Minibinder variants against a Spirochaetales CRISPR-associated protein

The surface covered by this binder lay near the N-terminus of a CRISPR-associated protein from Spirochaetales, and comprised one face of a helix, nearby strand residues and adjoining loops. The binder, a 75-residue miniprotein, met it with its first and third helices.

Target sequence, possibly a single domain of the protein: MPRTFCLLNHVLTQKQLAELGEKFNSIEVVYPEKNLAELWAQIPPEKSNEEVVGSVVSWLKGESAPGDLFIIQGEFGSTFTLVDFALKNGLVPLYATTRRVAKESRSGETVRREYVFEHVCFKKYQYFE

Starting binder: QENEEDSKFAKIFYKIMARLYKEAKEELKKRKPSPESLKLLKEALKLLKQAKTASADEAVYLAQRFARAIRKLEQ

Predicted structure:
Amino acid sequence: MPRTFCLLNHVLTQKQLAELGEKFNSIEVVYPEKNLAELWAQIPPEKSNEEVVGSVVSWLKGESAPGDLFIIQGEFGSTFTLVDFALKNGLVPLYATTRRVAKESRSGETVRREYVFEHVCFKKYQYFE
Amino acid sequence: QENEEDSKFAKIFYKIMARLYKEAKEELKKRKPSPESLKLLKEALKLLKQAKTASADEAVYLAQRFARAIRKLEQ
Repeated sequence: MPRTFCLLNHVLTQKQLAELGEKFNSIEVVYPEKNLAELWAQIPPEKSNEEVVGSVVSWLKGESAPGDLFIIQGEFGSTFTLVDFALKNGLVPLYATTRRVAKESRSGETVRREYVFEHVCFKKYQYFE
Repeated sequence: QENEEDSKFAKIFYKIMARLYKEAKEELKKRKPSPESLKLLKEALKLLKQAKTASADEAVYLAQRFARAIRKLEQ
């Protein structure tokens, strides 16, 4: 049974976890340690991505196995490099898709409109073929 | 709608765990199980039974522990 390695700026919701179990046969989720999660969340724009990429690669090499899922979203350059690493090492890199949904509420005569992003599904990163 | 959706997800986690338990039990029958393997299968069954009546948040927690037990059993 594959595990899910999750590299996002937040924990997965119940809806996301249910999809992983139903569609990907994965119910165990592994999050990075706090220091790696913080590094991923705030990559300095003026610095090389080598440290964060190297740390994530070390984490995946130490704990993952071929066929495991790797959910990744964040800084574009590091994301591209890590997706390439994952594909070359037999992992299944995924990203979450969302839909913008307008929510209206009424307070007396006032109508307020808010926009909420709702999870739709996970999609696989893949090479163009 | 939140309580109804939470109950839906709790049931989904239970169904997944029940399927995985059945598969693990059947796989274990194909070989002579060790005492440790039987202990892990028993732990997985306890967690599955707890998940039947759990809230969605509890079911997620139980599923993580259940998955670890199943993974160790598969090793």

All structures and binding effects here were predicted by a model, and experiments might show otherwise. Each variant was made from the best design so far, called the template, and compared with it. Mutations always refer to the binder.

1. F13I/I16R changed two residues of helix 1: F13 rested on target Q14, L17 and A18, and I16 on target G21 and E22. Predicted binding was far weaker, and the starting design remained the template. The variant could not be placed reliably. A smaller side chain at 13 and a bulky charge at 16 could each have spoiled the fit against the target helix.

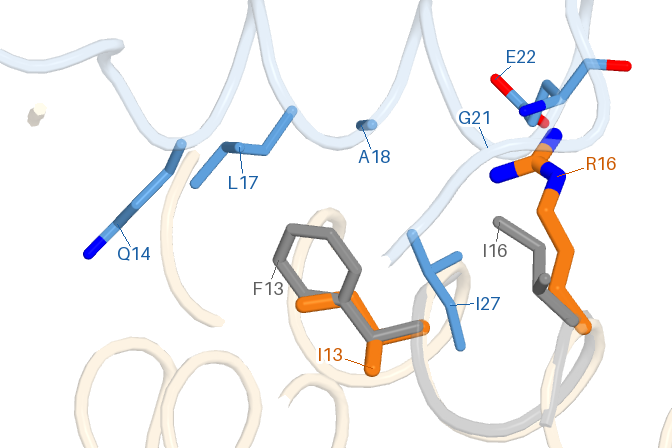
F13I/I16R laid onto the template's pose, with old side chains in gray, new ones in orange and target Q14, L17, A18, G21, E22 and I27 in blue. In every panel, a dashed line is a polar contact in that particular model; the discussion ignores those that don't recur across predictions.

2. I16R/R19Q combined the same arginine with a change at binder R19, which hydrogen-bonded to target N25. The pair was predicted to destabilize the complex greatly and was dropped. Again no dependable pose emerged. Suspicion fell on the shared I16R, although it was never tested alone.

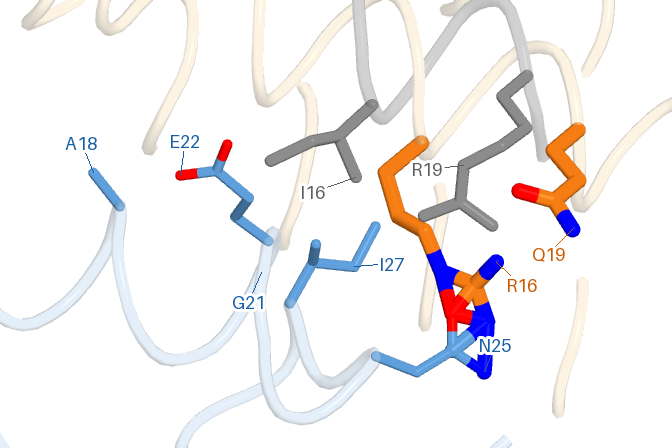
I16R/R19Q with target A18, G21, E22, N25 and I27.

3. A67G removed a helix 3 methyl group that sat against target I27 and E28. Predicted binding was far stronger, and this variant became the template. G67 only grazed target M1, I27 and E28, while binder E74 gained packing against target M1, and binder I16 took over from I12 against target A18. Although glycine usually costs helix stability, the missing methyl may have let the binder settle better onto the target.

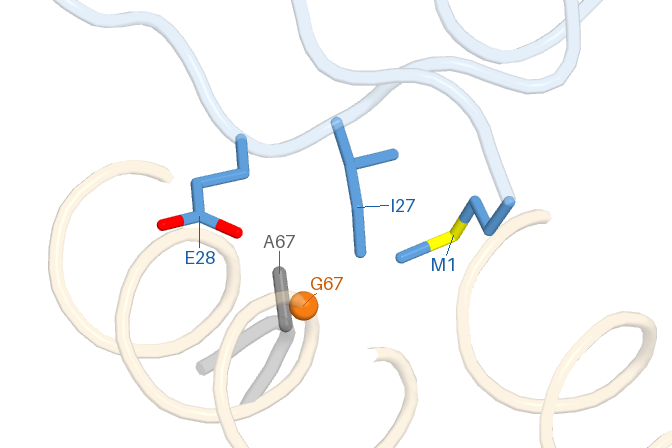
A67G with target M1, I27 and E28.

4. E27A/G67A replaced binder E27, which had no lasting target contact, and restored the methyl at G67, which lightly touched target M1, I27 and E28. The modelled complex was destabilized, so the template stood. A67 again pressed on target I27 and E28, and the packing gained by binder I16 and E74 disappeared. This reversal pointed to position 67 as the cause, though a contribution from E27A could not be excluded.

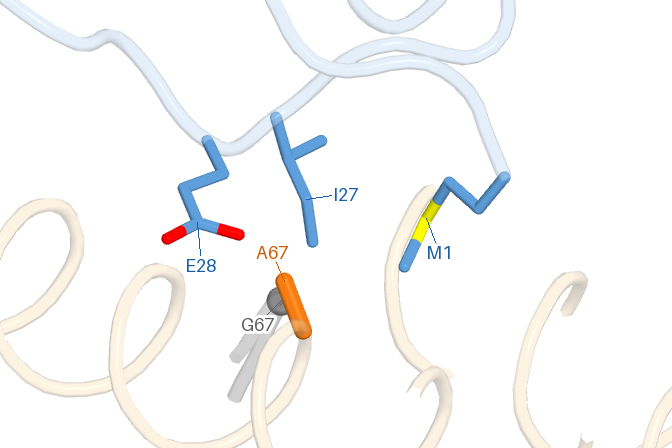
G67A with target M1, I27 and E28.

5. F9Y/E23K altered opposite ends of the helix 1 contact, where F9 lay on target Q14, K15 and A18, and E23 brushed target N25. The pair was predicted to stabilize the complex, and both mutations were carried forward. The new residues kept the old contacts. Elsewhere, binder L20 gained packing on target N25 and binder R68 on target E28, while binder R71 traded its salt bridge to target E28 for a hydrogen bond to the target M1 backbone. These shifts did not reveal which mutation helped.

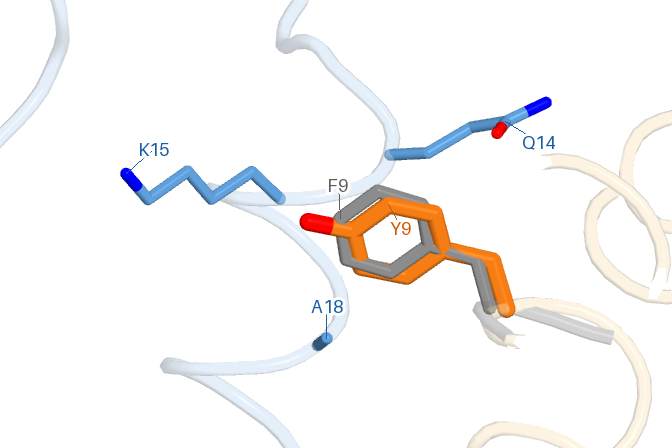
F9Y with target Q14, K15 and A18.

6. D57Q/A63M changed helix 3 at D57, which hydrogen-bonded to target Q14, and at A63, which scarcely reached target I27. Predicted binding was stronger, making this the new template. Q57 lost the hydrogen bond, M63 packed against target I27, and binder R71 returned from the target M1 backbone to its salt bridge with target E28. Better hydrophobic cover of the target isoleucine was a plausible reason, but neither mutation was tested separately.

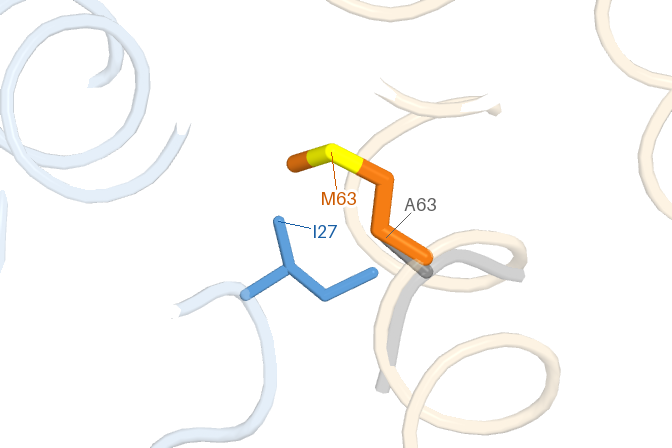
A63M with target I27.

7. R68Q removed the charge from a helix 3 residue that by then only skimmed target E28. Predicted binding was essentially unchanged, and arginine was retained. Q68 packed on target E28, suggesting that a positive charge here added little in this template.

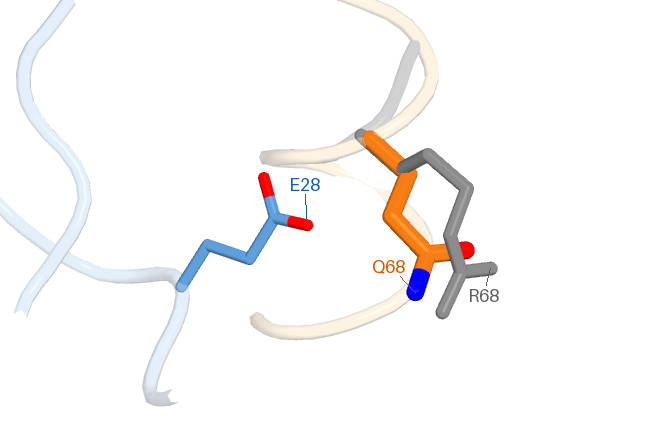
R68Q with target E28.

8. F13M/I16K replaced the ring lying on target Q14, L17 and A18 and the isoleucine covering target A18, G21 and E22. The pair was predicted to destabilize the complex and was not kept. M13 touched the same residues as before. K16 hydrogen-bonded to target N25 and the G21 backbone, but binder R19 lost its bonds to those same partners and paired with target E22. Lysine may simply have displaced existing hydrogen bonds while giving up nonpolar packing, and losing the ring may have added to the cost.

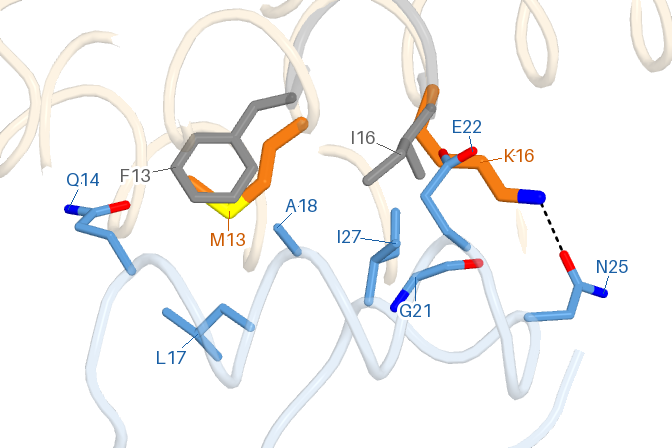
F13M/I16K with target Q14, L17, A18, G21, E22 and N25.

9. I16V trimmed one carbon from the isoleucine over target A18, G21 and E22. The model gave about the same binding, and the template was unchanged. V16 no longer packed on target A18 but still covered G21 and E22, so a smaller branched hydrophobic residue appeared sufficient.

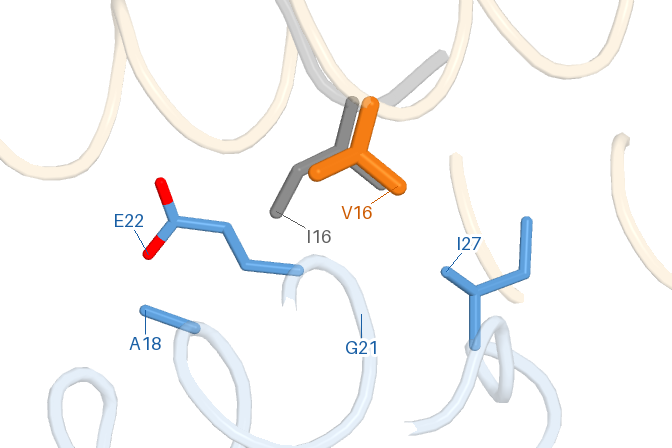
I16V with target A18, G21, E22 and I27.

10. F66R/R68H changed helix 3 where F66 leaned on target I27 and R68 made glancing contact with target E28. Predicted binding was much weaker, and the variant was set aside. There was no trustworthy pose from which to read contacts. Since position 68 had tolerated glutamine, the likelier cause was exchanging a hydrophobic ring for a charge beside target I27.

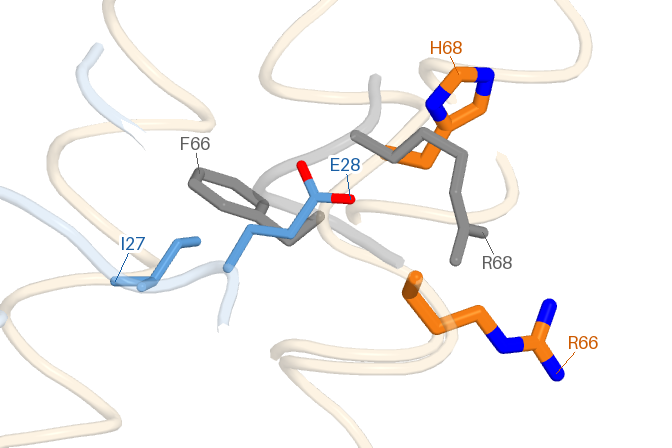
F66R/R68H with target I27 and E28.

11. K42G removed a helix 2 side chain that made no persistent contact with the target. Predicted stability of the complex stayed level, and lysine was kept. G42 made no lasting contact either, consistent with a position outside the interface.

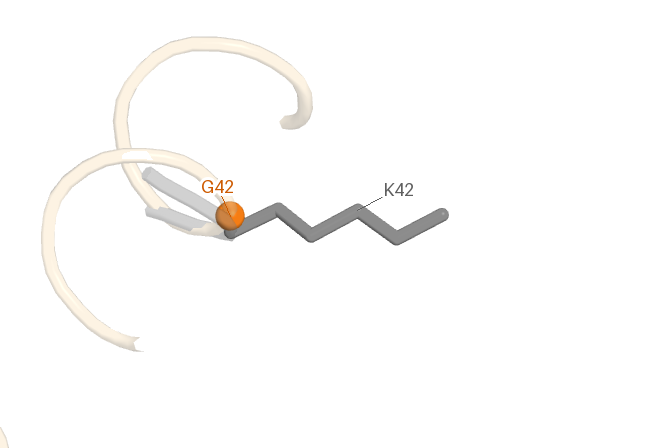
K42G, with no target residue near enough to be drawn.

12. I12N/F13Y added polar groups to helix 1, where I12 just reached target A18 and E22, and F13 lay on target Q14, L17 and A18. Weaker binding was predicted, and neither mutation was adopted. N12 remained marginal, while Y13 kept the ring's packing and hydrogen-bonded to both the side chain and backbone of target Q14. Binder I16, however, lost its packing on target A18. The new bonds may not have repaid that loss and the cost of stripping water from polar groups.

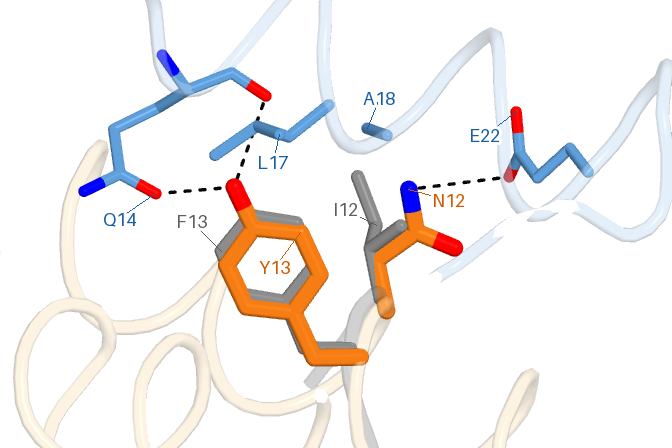
I12N/F13Y with target Q14, L17, A18 and E22.

13. Q64E put an acid in place of a helix 3 amide that packed on target E28 and hydrogen-bonded to the target V29 backbone. Predicted binding hardly moved, and glutamine stayed. E64 lost the bond and only brushed target I27 and E28, which suggested that this hydrogen bond contributed little.

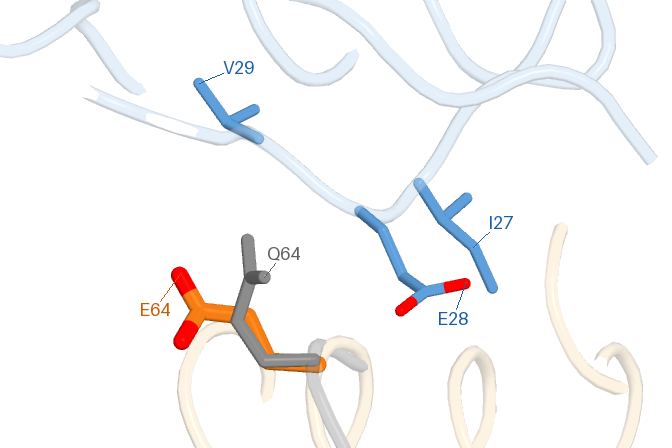
Q64E with target I27, E28 and V29.

14. L20F/E74R changed L20, which nestled among target M1, N25 and I27, and E74, which packed on target M1 and hydrogen-bonded to its backbone. The pair was neutral in the prediction and was not carried forward. F20 kept the leucine's partners, R74 had only faint contact with target M1, and binder Q64 gained packing on target V29. Either both mutations were tolerated or their effects cancelled.

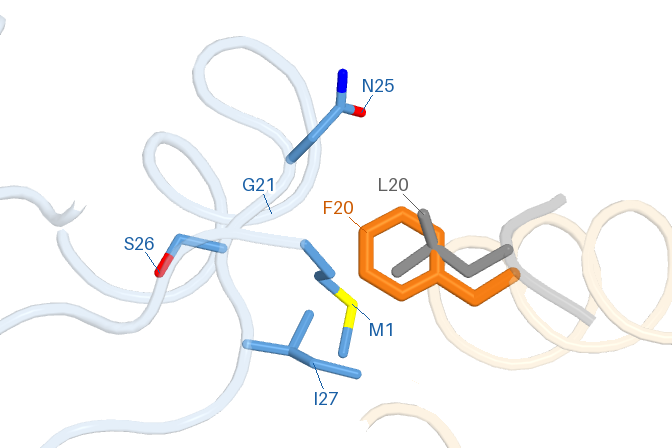
L20F with target M1, G21, N25, S26 and I27.

15. I16E/A56V replaced the isoleucine on target A18, G21 and E22 and a helix 3 alanine at the edge of target Q14. The mutations were predicted to destabilize the complex severely and were discarded. V56 packed on target Q14, but E16 held only target G21. Binder R19 also lost its bond to the target G21 backbone, and binder L20 its packing on target N25. A carboxylate at a nonpolar contact, close to acidic target E22, was the probable cause.

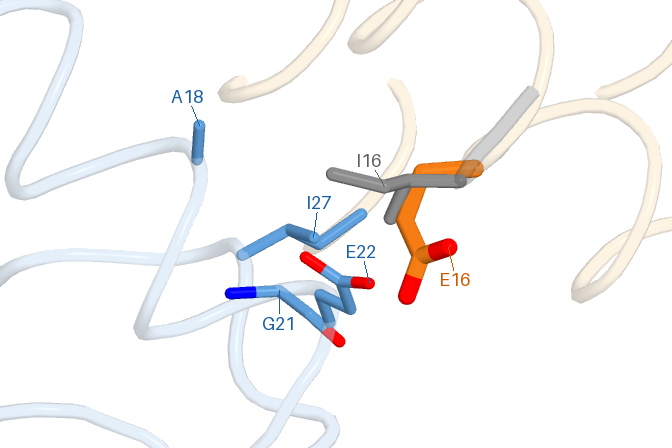
I16E with target A18, G21, E22 and I27.

16. I12V shortened a helix 1 residue in slight contact with target A18 and E22. Computed binding was about equal, so isoleucine remained. V12 grazed only target A18, as might be expected of a peripheral position with little to lose.

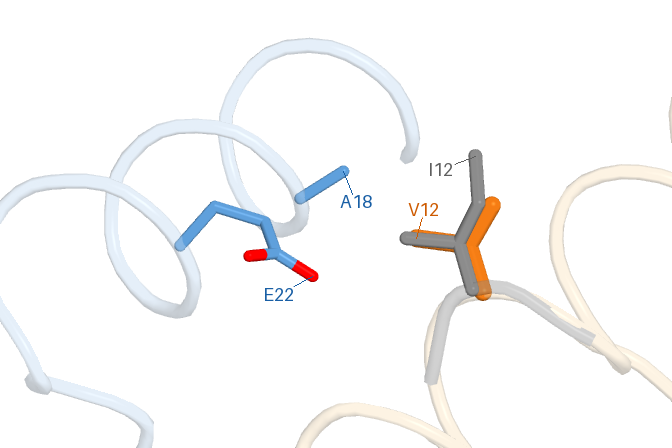
I12V with target A18 and E22.

17. K23L put a hydrophobic side chain in place of the helix 1 lysine that brushed target N25. No real change in binding was predicted, and the template was retained. L23 had no consistent target contact. The lysine thus seemed dispensable, hinting that the gain in variant 5 came from F9Y or from removing the glutamate.

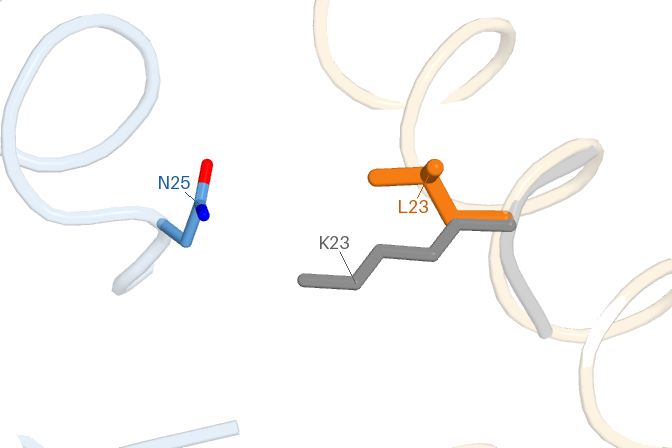
K23L with target N25.

The best design was variant 6, which carried F9Y/E23K/D57Q/A63M/A67G. Its interface was modelled with confidence, and its predicted binding was far stronger than that of the starting design.

Final binder: QENEEDSKYAKIFYKIMARLYKKAKEELKKRKPSPESLKLLKEALKLLKQAKTASAQEAVYLMQRFGRAIRKLEQ

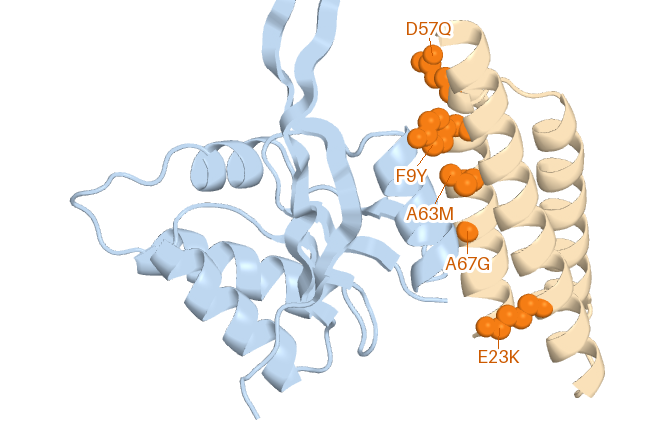
The final complex, with the target in pale blue, the binder in pale orange and side chains that differ from the start as orange spheres.

Against the target helix, the predictions favored a largely nonpolar stripe on binder helix 1: aromatic residues at 9 and 13 over target Q14 to A18, and isoleucine or valine at 16 over target G21 and E22. Beyond these, binder R19 supplied hydrogen bonds to target G21 and N25, and leucine or phenylalanine at 20 covered target M1, N25 and I27. On helix 3, they favored glycine over alanine at 67, the clearest single gain. The best design also had hydrophobic V60 on target L17, M63 and F66 on target I27, and I70 on target M1.

Polar contacts from binder positions 23, 64 and 68 appeared to matter little, and added hydrogen bonds did not ensure stronger predicted binding. The predictions argued against a charge of either sign at binder position 16, against replacing F13 and against arginine at 66, although each of these was seen only alongside a second mutation.